# Designing a minibinder for the phosphocarrier protein HPr

Our target is the phosphocarrier protein HPr from Turicimonas muris.

Target sequence: MKTIKVTVLNKLGLHARPATKLTQKANEFLSSLKITNGRREVNGKSIMGVMLMAASRGTELTLIGDGTDEDEMLSELKQMFEDKFGEAQ

Starting binder: SNKKTIKELKKLIKFAKKAVKKGEKVKFSEIENSFKIISSLIKGHPFAYKLLKDLKKVILNEFGGEPKPSQTKIMISLLDYLVEIFENQ

A model of the two together, with the target as the first chain:
Amino acid sequence: MKTIKVTVLNKLGLHARPATKLTQKANEFLSSLKITNGRREVNGKSIMGVMLMAASRGTELTLIGDGTDEDEMLSELKQMFEDKFGEAQ
Amino acid sequence: SNKKTIKELKKLIKFAKKAVKKGEKVKFSEIENSFKIISSLIKGHPFAYKLLKDLKKVILNEFGGEPKPSQTKIMISLLDYLVEIFENQ
Repeated sequence: MKTIKVTVLNKLGLHARPATKLTQKANEFLSSLKITNGRREVNGKSIMGVMLMAASRGTELTLIGDGTDEDEMLSELKQMFEDKFGEAQ
Repeated sequence: SNKKTIKELKKLIKFAKKAVKKGEKVKFSEIENSFKIISSLIKGHPFAYKLLKDLKKVILNEFGGEPKPSQTKIMISLLDYLVEIFENQ
């Protein structure tokens, strides 16, 4: 089990498009993924779960990966947050 | 057809946006028929169909069948994404 911290950098936050990209990427890995803002924990492989976080720009999230490929999964997800999910803002 | 699907999605989005602007909850009974029509139109698109079904489940189970404005914005975000999917086919 491994945890990392990420920050939502894109202007619109974790709306449907980045939620879909995040969950589609996470579903490429065998490891489980949970995401928490400290008050709510959601299944990171569920688009609706991620959207229910309603994470706006500037929100810090903890990603919790657990499985054989957890390091690779978390590394790629961290990069997606840093790249603003491909959004210009 | 994608045109009919987009039209029905935009109709539901317009209704939901109006409720948000007025600060009103949306009762599922007010949008149930729209969900039935859209479901029928997108049944052949497994990804979109699952998203809409998951949204319905969240509305009923997490939002108590009466999303308040902040929750209605989540619904609108997902519906906007569905419009994008069918506009880009």

Every structure and binding outcome we discuss is a computed prediction, not a measurement.

## F47L and L55M

We begin with the starting binder as the reference. Swapping in F47L and L55M, both on its third helix, gives a poorer predicted binder. In the reference, Phe47 rests against the target's Ile47, while Leu55 just grazes the target's Met48. Leucine keeps the hydrophobic character of Phe47 but gives up its broad ring, which may matter. The mutant has no reliable docked pose, so we cannot see what replaces those contacts.

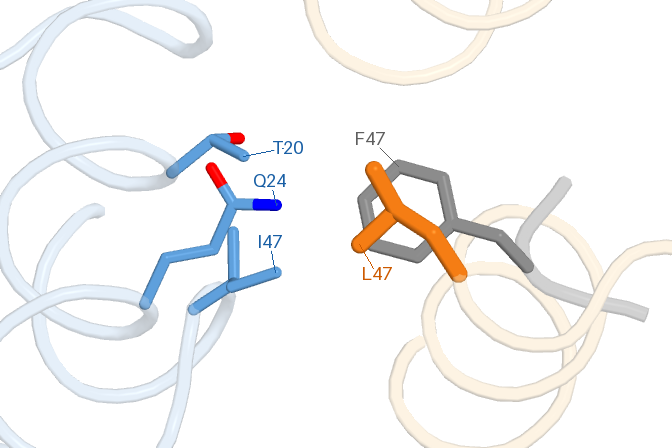
F47L near target Thr20, Gln24 and Ile47, with the old side chain in gray, the new one in orange and target residues in blue. Throughout, dashed lines are the polar contacts of just the one model drawn; the text goes by what most predictions agree on, which may be fewer bonds.

## L78F and E84F

Now take L78F and E84F, on the fourth helix. This mutant ranks far lower, and its placement is uncertain. Leu78 had packed against target Met51, and Glu84 had formed a salt bridge with target Arg17. Phenylalanine cannot supply that negative charge, and a rigid ring at 78 may crowd the methionine.

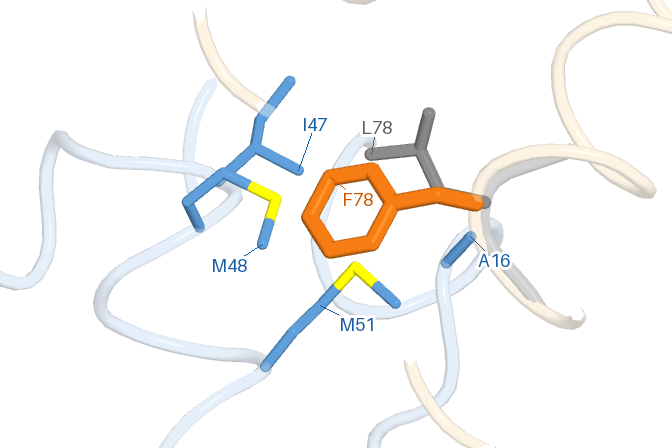
L78F, overlaid on the reference pose, with target Ala16, Ile47, Met48 and Met51.

## L51D, S77T and L78N

Together, L51D, S77T and L78N are expected to reduce affinity sharply. The two leucines had covered target Ile47 and Met51, and Ser77 had hydrogen-bonded to the backbone of target Ala16. No convincing complex emerges. Threonine keeps a hydroxyl, so I suspect the short polar replacements for leucine, which would shed water to face a greasy surface.

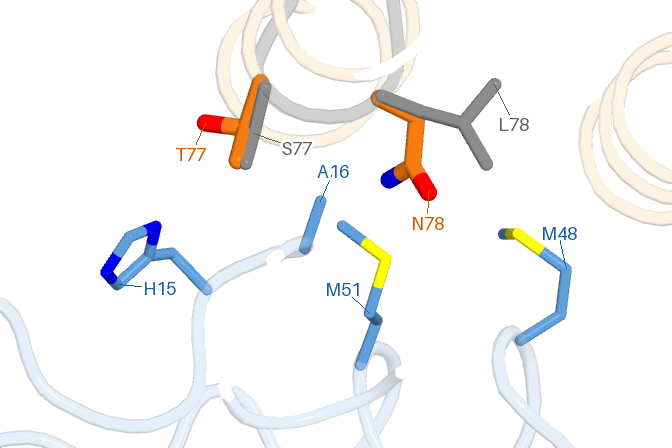
L78N and S77T, superimposed on the reference pose, with target His15, Ala16, Met48 and Met51.

## F63I, I74V and E84L

With F63I, I74V and E84L, the binder ranks lower and has no dependable pose. Phe63 and Ile74, which lay against target Leu52 and Met51, both shrink, and the salt bridge to target Arg17 is again impossible. Any of these could be responsible.

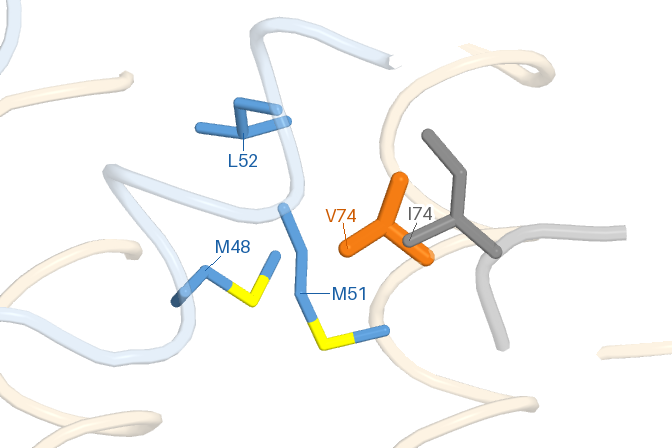
I74V beside target Met48, Met51 and Leu52.

## E62S, S77E, Y81W and E84K

What about E62S, S77E, Y81W and E84K? They make a much poorer predicted binder, with no clear docking. Lys84 puts a positive charge where glutamate paired with target Arg17, so repulsion is plausible. We also enlarge Tyr81, which sat on target Ala16 and Thr20, lengthen the hydrogen-bonding residue at 77, and shorten Glu62, which skimmed target Leu52.

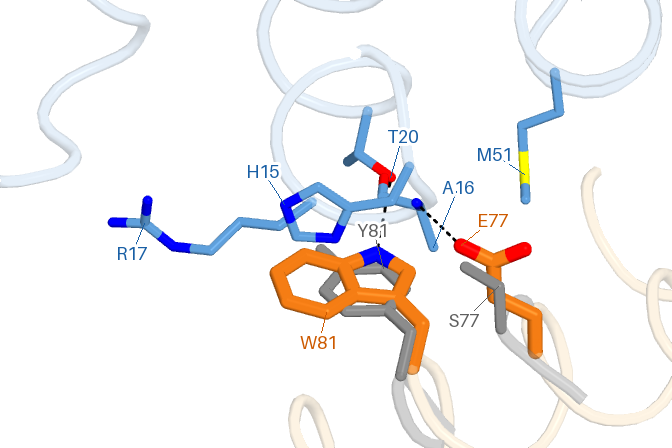
S77E and Y81W with target His15, Ala16, Arg17, Thr20 and Met51.

## F47Y, L51M, L55R and Y81F

The mutant carrying F47Y, L51M, L55R and Y81F ranks far below the reference. Binder positions 47 and 51 had shared target Ile47, and Tyr81 had covered target Ala16 and Thr20. Those three swaps are chemically mild, whereas Arg55 brings a charge near target Met48. That could be costly, though without a trustworthy pose it remains a guess.

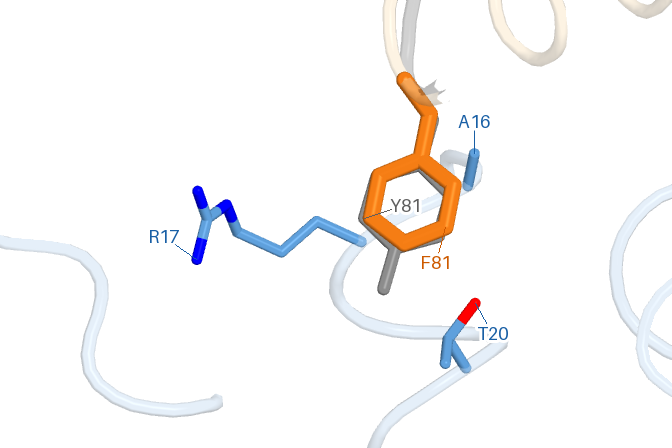
Y81F, laid onto the reference pose, with target Ala16, Arg17 and Thr20.

## S40E, I74D, S77E and Y81F

Combining S40E, I74D, S77E and Y81F is expected to reduce affinity greatly, and leaves the docking unresolved. Ser40, on the second helix, had no lasting contact with HPr. Asp74, however, places a carboxylate where isoleucine met target Met51, and burying a charge is usually expensive. Glu77 may also be too long for the site by target Ala16.

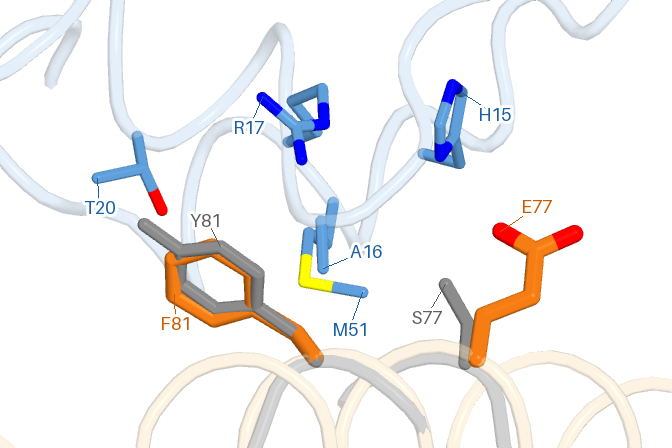
Y81F and S77E, overlaid on the reference pose, with target His15, Ala16, Arg17, Thr20 and Met51.

## L51I, I74T, S77A and L78F

Next come L51I, I74T, S77A and L78F, which yield a far poorer predicted binder. Alanine removes the hydroxyl that bonded to target Ala16. Both residues that packed on target Met51 change, one becoming more polar and one bulkier, and position 51 branches differently beside target Ile47. With no settled pose, we cannot separate these effects.

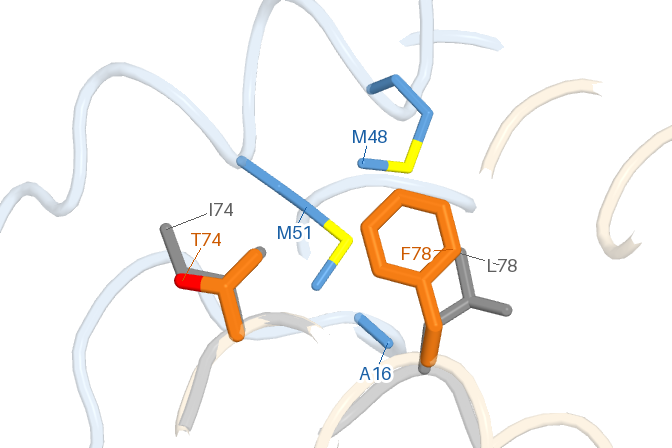
L78F and I74T, superimposed on the reference pose, with target Ala16, Met48 and Met51.

## L55I and I74L

L55I and I74L simply exchange isomers, and the mutant ranks far lower. The original residues brushed target Met48 and packed on target Met51, respectively; now no credible pose is found. Size and hydrophobicity are unchanged, so branching may matter, either at the interface or within the binder's own fold.

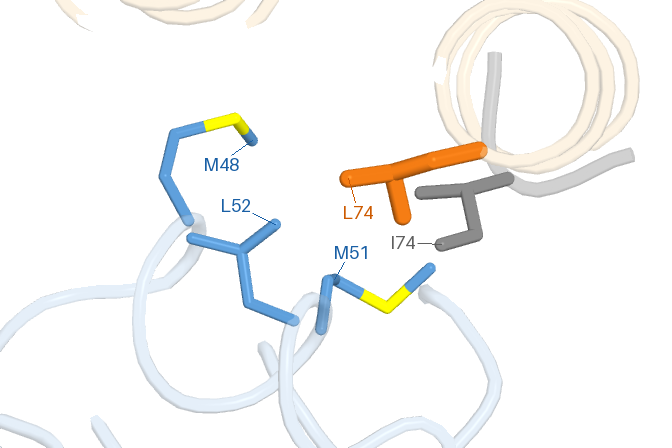
I74L beside target Met48, Met51 and Leu52.

## L51Q, S77D and Y81F

Introducing L51Q, S77D and Y81F gives a better predicted binder. Asp77 keeps the hydrogen bond to the backbone of target Ala16, consistent with a carboxylate accepting from a backbone amide, and adds contact with target His15 and Met51. Phe81 covers target Ala16 and Thr20 as tyrosine did. Gln51 touches target Ile47 more lightly than leucine, while the binder's Leu55 and Leu78 now pack on target Met48.

The tighter packing may explain the gain, but no single swap can claim it. Notice that Y81F also appeared in two mutants that ranked far lower. We carry all three swaps into the new reference.

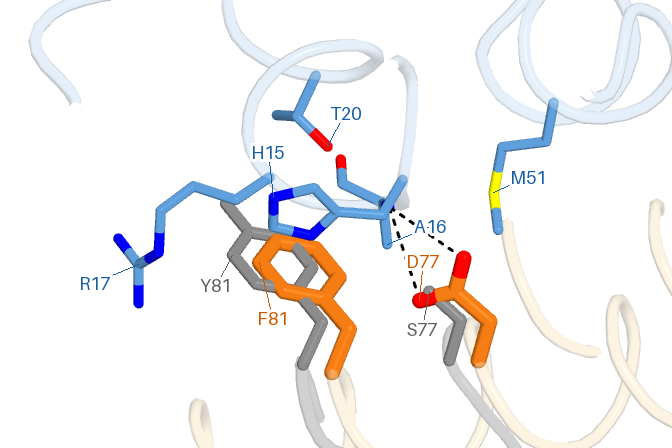
S77D and Y81F with target His15, Ala16, Arg17, Thr20 and Met51.

## F47E, F63W and D77F

On this background, F47E, F63W and D77F are expected to reduce affinity substantially. Glutamate puts a charge by target Ile47, tryptophan adds bulk by target Leu52, and the side chain of Phe77 cannot hydrogen-bond to target Ala16. Each is a plausible liability, and the model offers no firm pose.

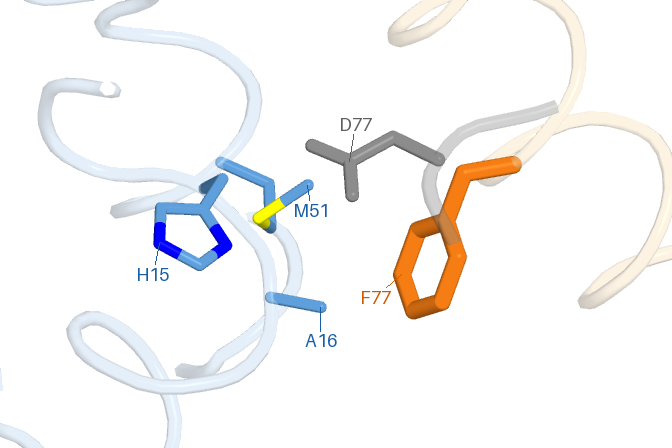
D77F near target His15, Ala16 and Met51.

## I74V and F81L

The pair I74V and F81L ranks far lower, and here we have contacts to inspect. Position 74 shifts from target Met51 and Leu52 to Met48 and Met51, while Leu81 still meets target Ala16 and Thr20. Elsewhere, Asp77 loses target His15 and its bond to Ala16, and Leu78 lets go of target Met51.

There are gains too: Phe47 reaches target Gln24, Leu78 meets target Ile47, and Gln51 bonds to that isoleucine's backbone. The smaller side chains seem to let the binder reseat, but the contacts alone do not explain so large a drop.

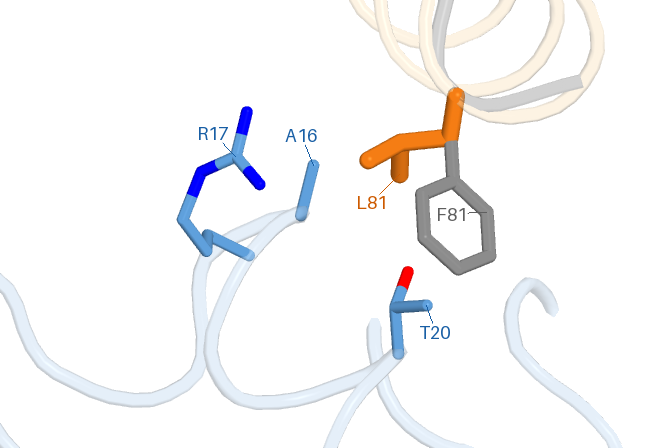
F81L, with the old binder laid onto the new pose, near target Ala16, Arg17 and Thr20.

## Q51W, D54I, V58M and I74W

Q51W, D54I, V58M and I74W produce a much poorer predicted binder that cannot be placed with confidence. Gln51 and Asp54 had only grazed target Ile47 and Met48, while Val58 and Ile74 both packed on target Leu52. Two tryptophans and a methionine may overfill the space, so more hydrophobic bulk is no guarantee.

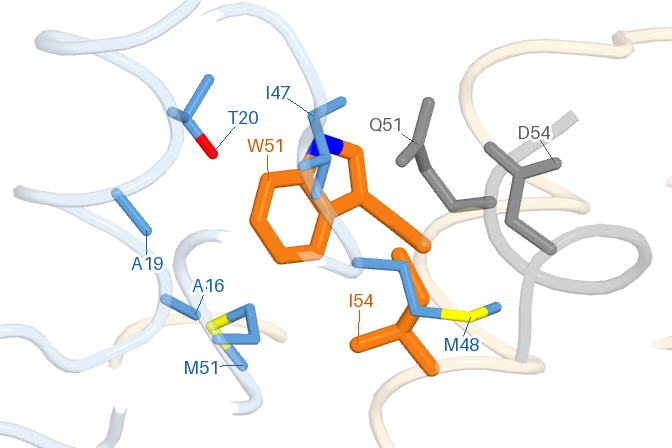
Q51W and D54I with target Ala16, Ala19, Thr20, Ile47, Met48 and Met51.

## S40K and L78M

With S40K and L78M, the mutant ranks higher. Binder position 40 has no persistent target contact before or after, and Met78 packs on target Met48 and Met51 just as leucine did. The unchanged partners leave the gain unexplained, though a flexible, unbranched methionine might fit them more comfortably. Both swaps join the reference.

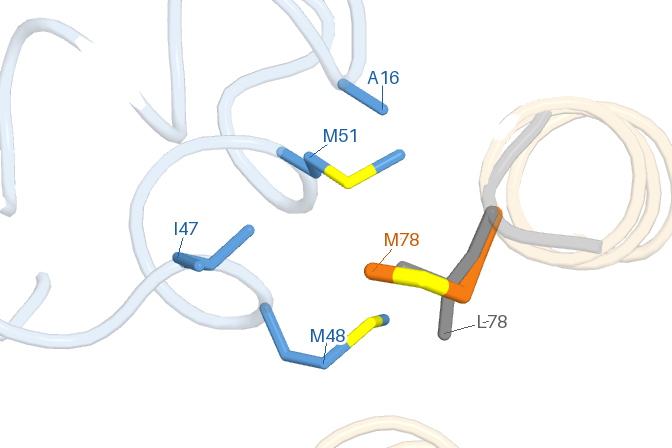
L78M with target Ala16, Ile47, Met48 and Met51.

## N33G, S34D, V58A and F81M

Now consider N33G, S34D, V58A and F81M, which together are expected to enhance affinity. The first two lie on the second helix and make no stable contact with HPr. Ala58 only brushes target Met48 and Leu52, where valine packed. Met81 keeps target Ala16 and Thr20 and adds Arg17, perhaps through its flexible reach.

Meanwhile, Phe47 gains target Thr23, Gln24 and Asn27, and Asp77 loses its bond to target Ala16 and its packing on His15 and Met51. That bond is evidently dispensable in this pose. This mutant becomes the reference.

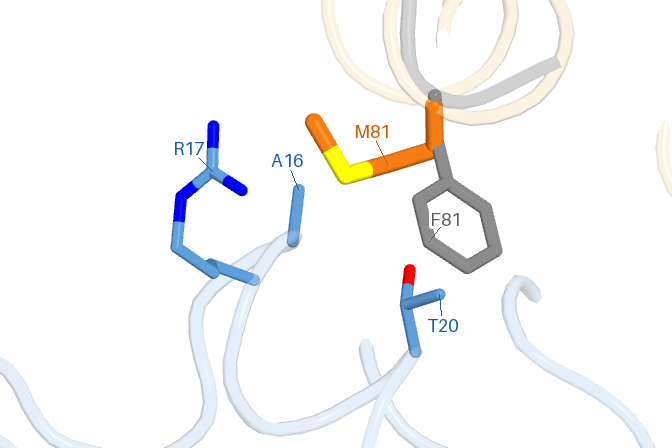
F81M, with the old binder laid onto the new pose, near target Ala16, Arg17 and Thr20.

## F47P, D54S, D77L and M78F

F47P, D54S, D77L and M78F rank far lower as a set, with no reliable pose. Proline removes the widely contacting ring of Phe47 and may distort the helix. Asp54 had hydrogen-bonded to target Ser46, which serine may not reach. Met78, by now on target Ile47 and Met48, becomes a rigid ring, while Asp77 had only slight contacts to lose.

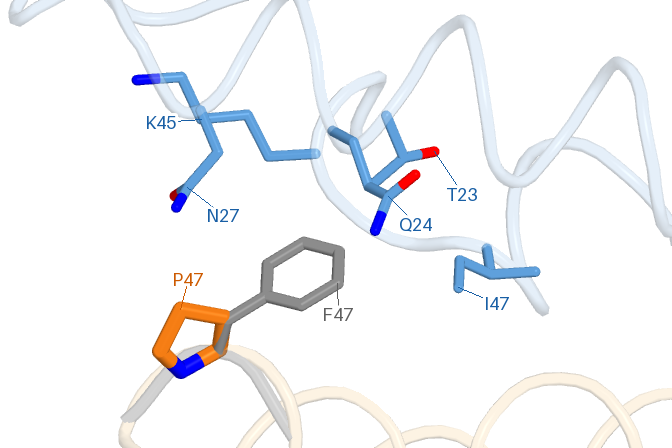
F47P, overlaid on the reference pose, with target Thr23, Gln24, Asn27, Lys45 and Ile47.

## Q51L and L55S

Q51L restores the original leucine, and paired with L55S it makes a far poorer predicted binder. In the reference, Gln51 packs on target Ile47 and hydrogen-bonds to the backbone of target Lys45 and Ile47, bonds a leucine side chain cannot form. Serine gives up Leu55's hydrophobic cover of target Met48. Either loss could explain why the docking becomes uncertain.

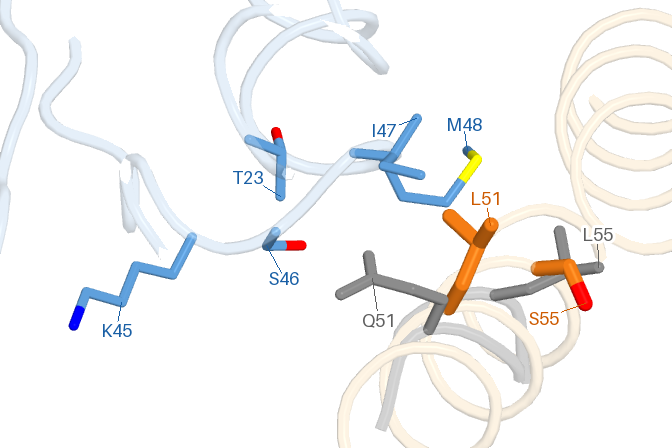
Q51L and L55S, laid onto the reference pose, with target Thr23, Lys45, Ser46, Ile47 and Met48.

## What HPr wants from a binder

Our best design carries N33G, S34D, S40K, L51Q, V58A, S77D, L78M and Y81M. It ranks far higher than the start, with a confidently predicted interface.

Final binder: SNKKTIKELKKLIKFAKKAVKKGEKVKFSEIEGDFKIISKLIKGHPFAYKQLKDLKKAILNEFGGEPKPSQTKIMIDMLDMLVEIFENQ

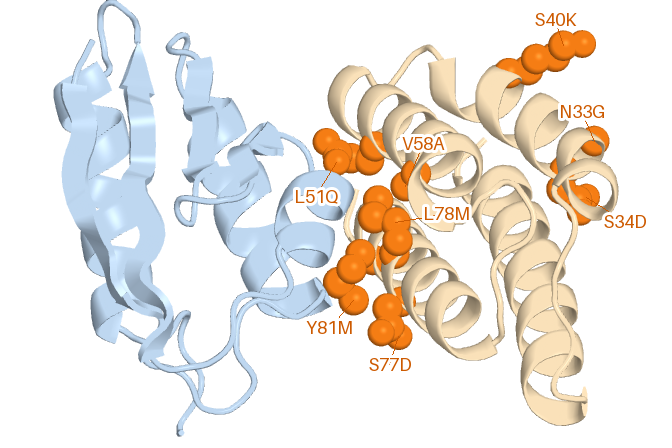
The whole final complex, with the target in pale blue, the binder in pale orange and side chains that differ from the start as orange spheres.

The predictions favor a well-fitted hydrophobic center on the binder's third and fourth helices. Leu55, Phe63, Ile74 and Met78 surround target Met48, with Phe63 also on target Leu52. The ring of Phe47 spans target Thr23, Gln24, Asn27 and Ile47, and flexible Met81 lies over target Ala16, Arg17 and Thr20.

Around that center, they favor polar side chains with specific partners: Gln51 for the target backbone at Lys45 and Ile47, Asp54 for target Ser46, and Glu62 and Glu84 for salt bridges to target Arg40 and Arg17.

They disfavor charges or tryptophans in the hydrophobic center, phenylalanine at binder position 78, and replacing Phe47, Leu55, Ile74 or Glu84. Because every mutant combines several swaps, take these as patterns in the predictions, with each residue's own contribution still untested.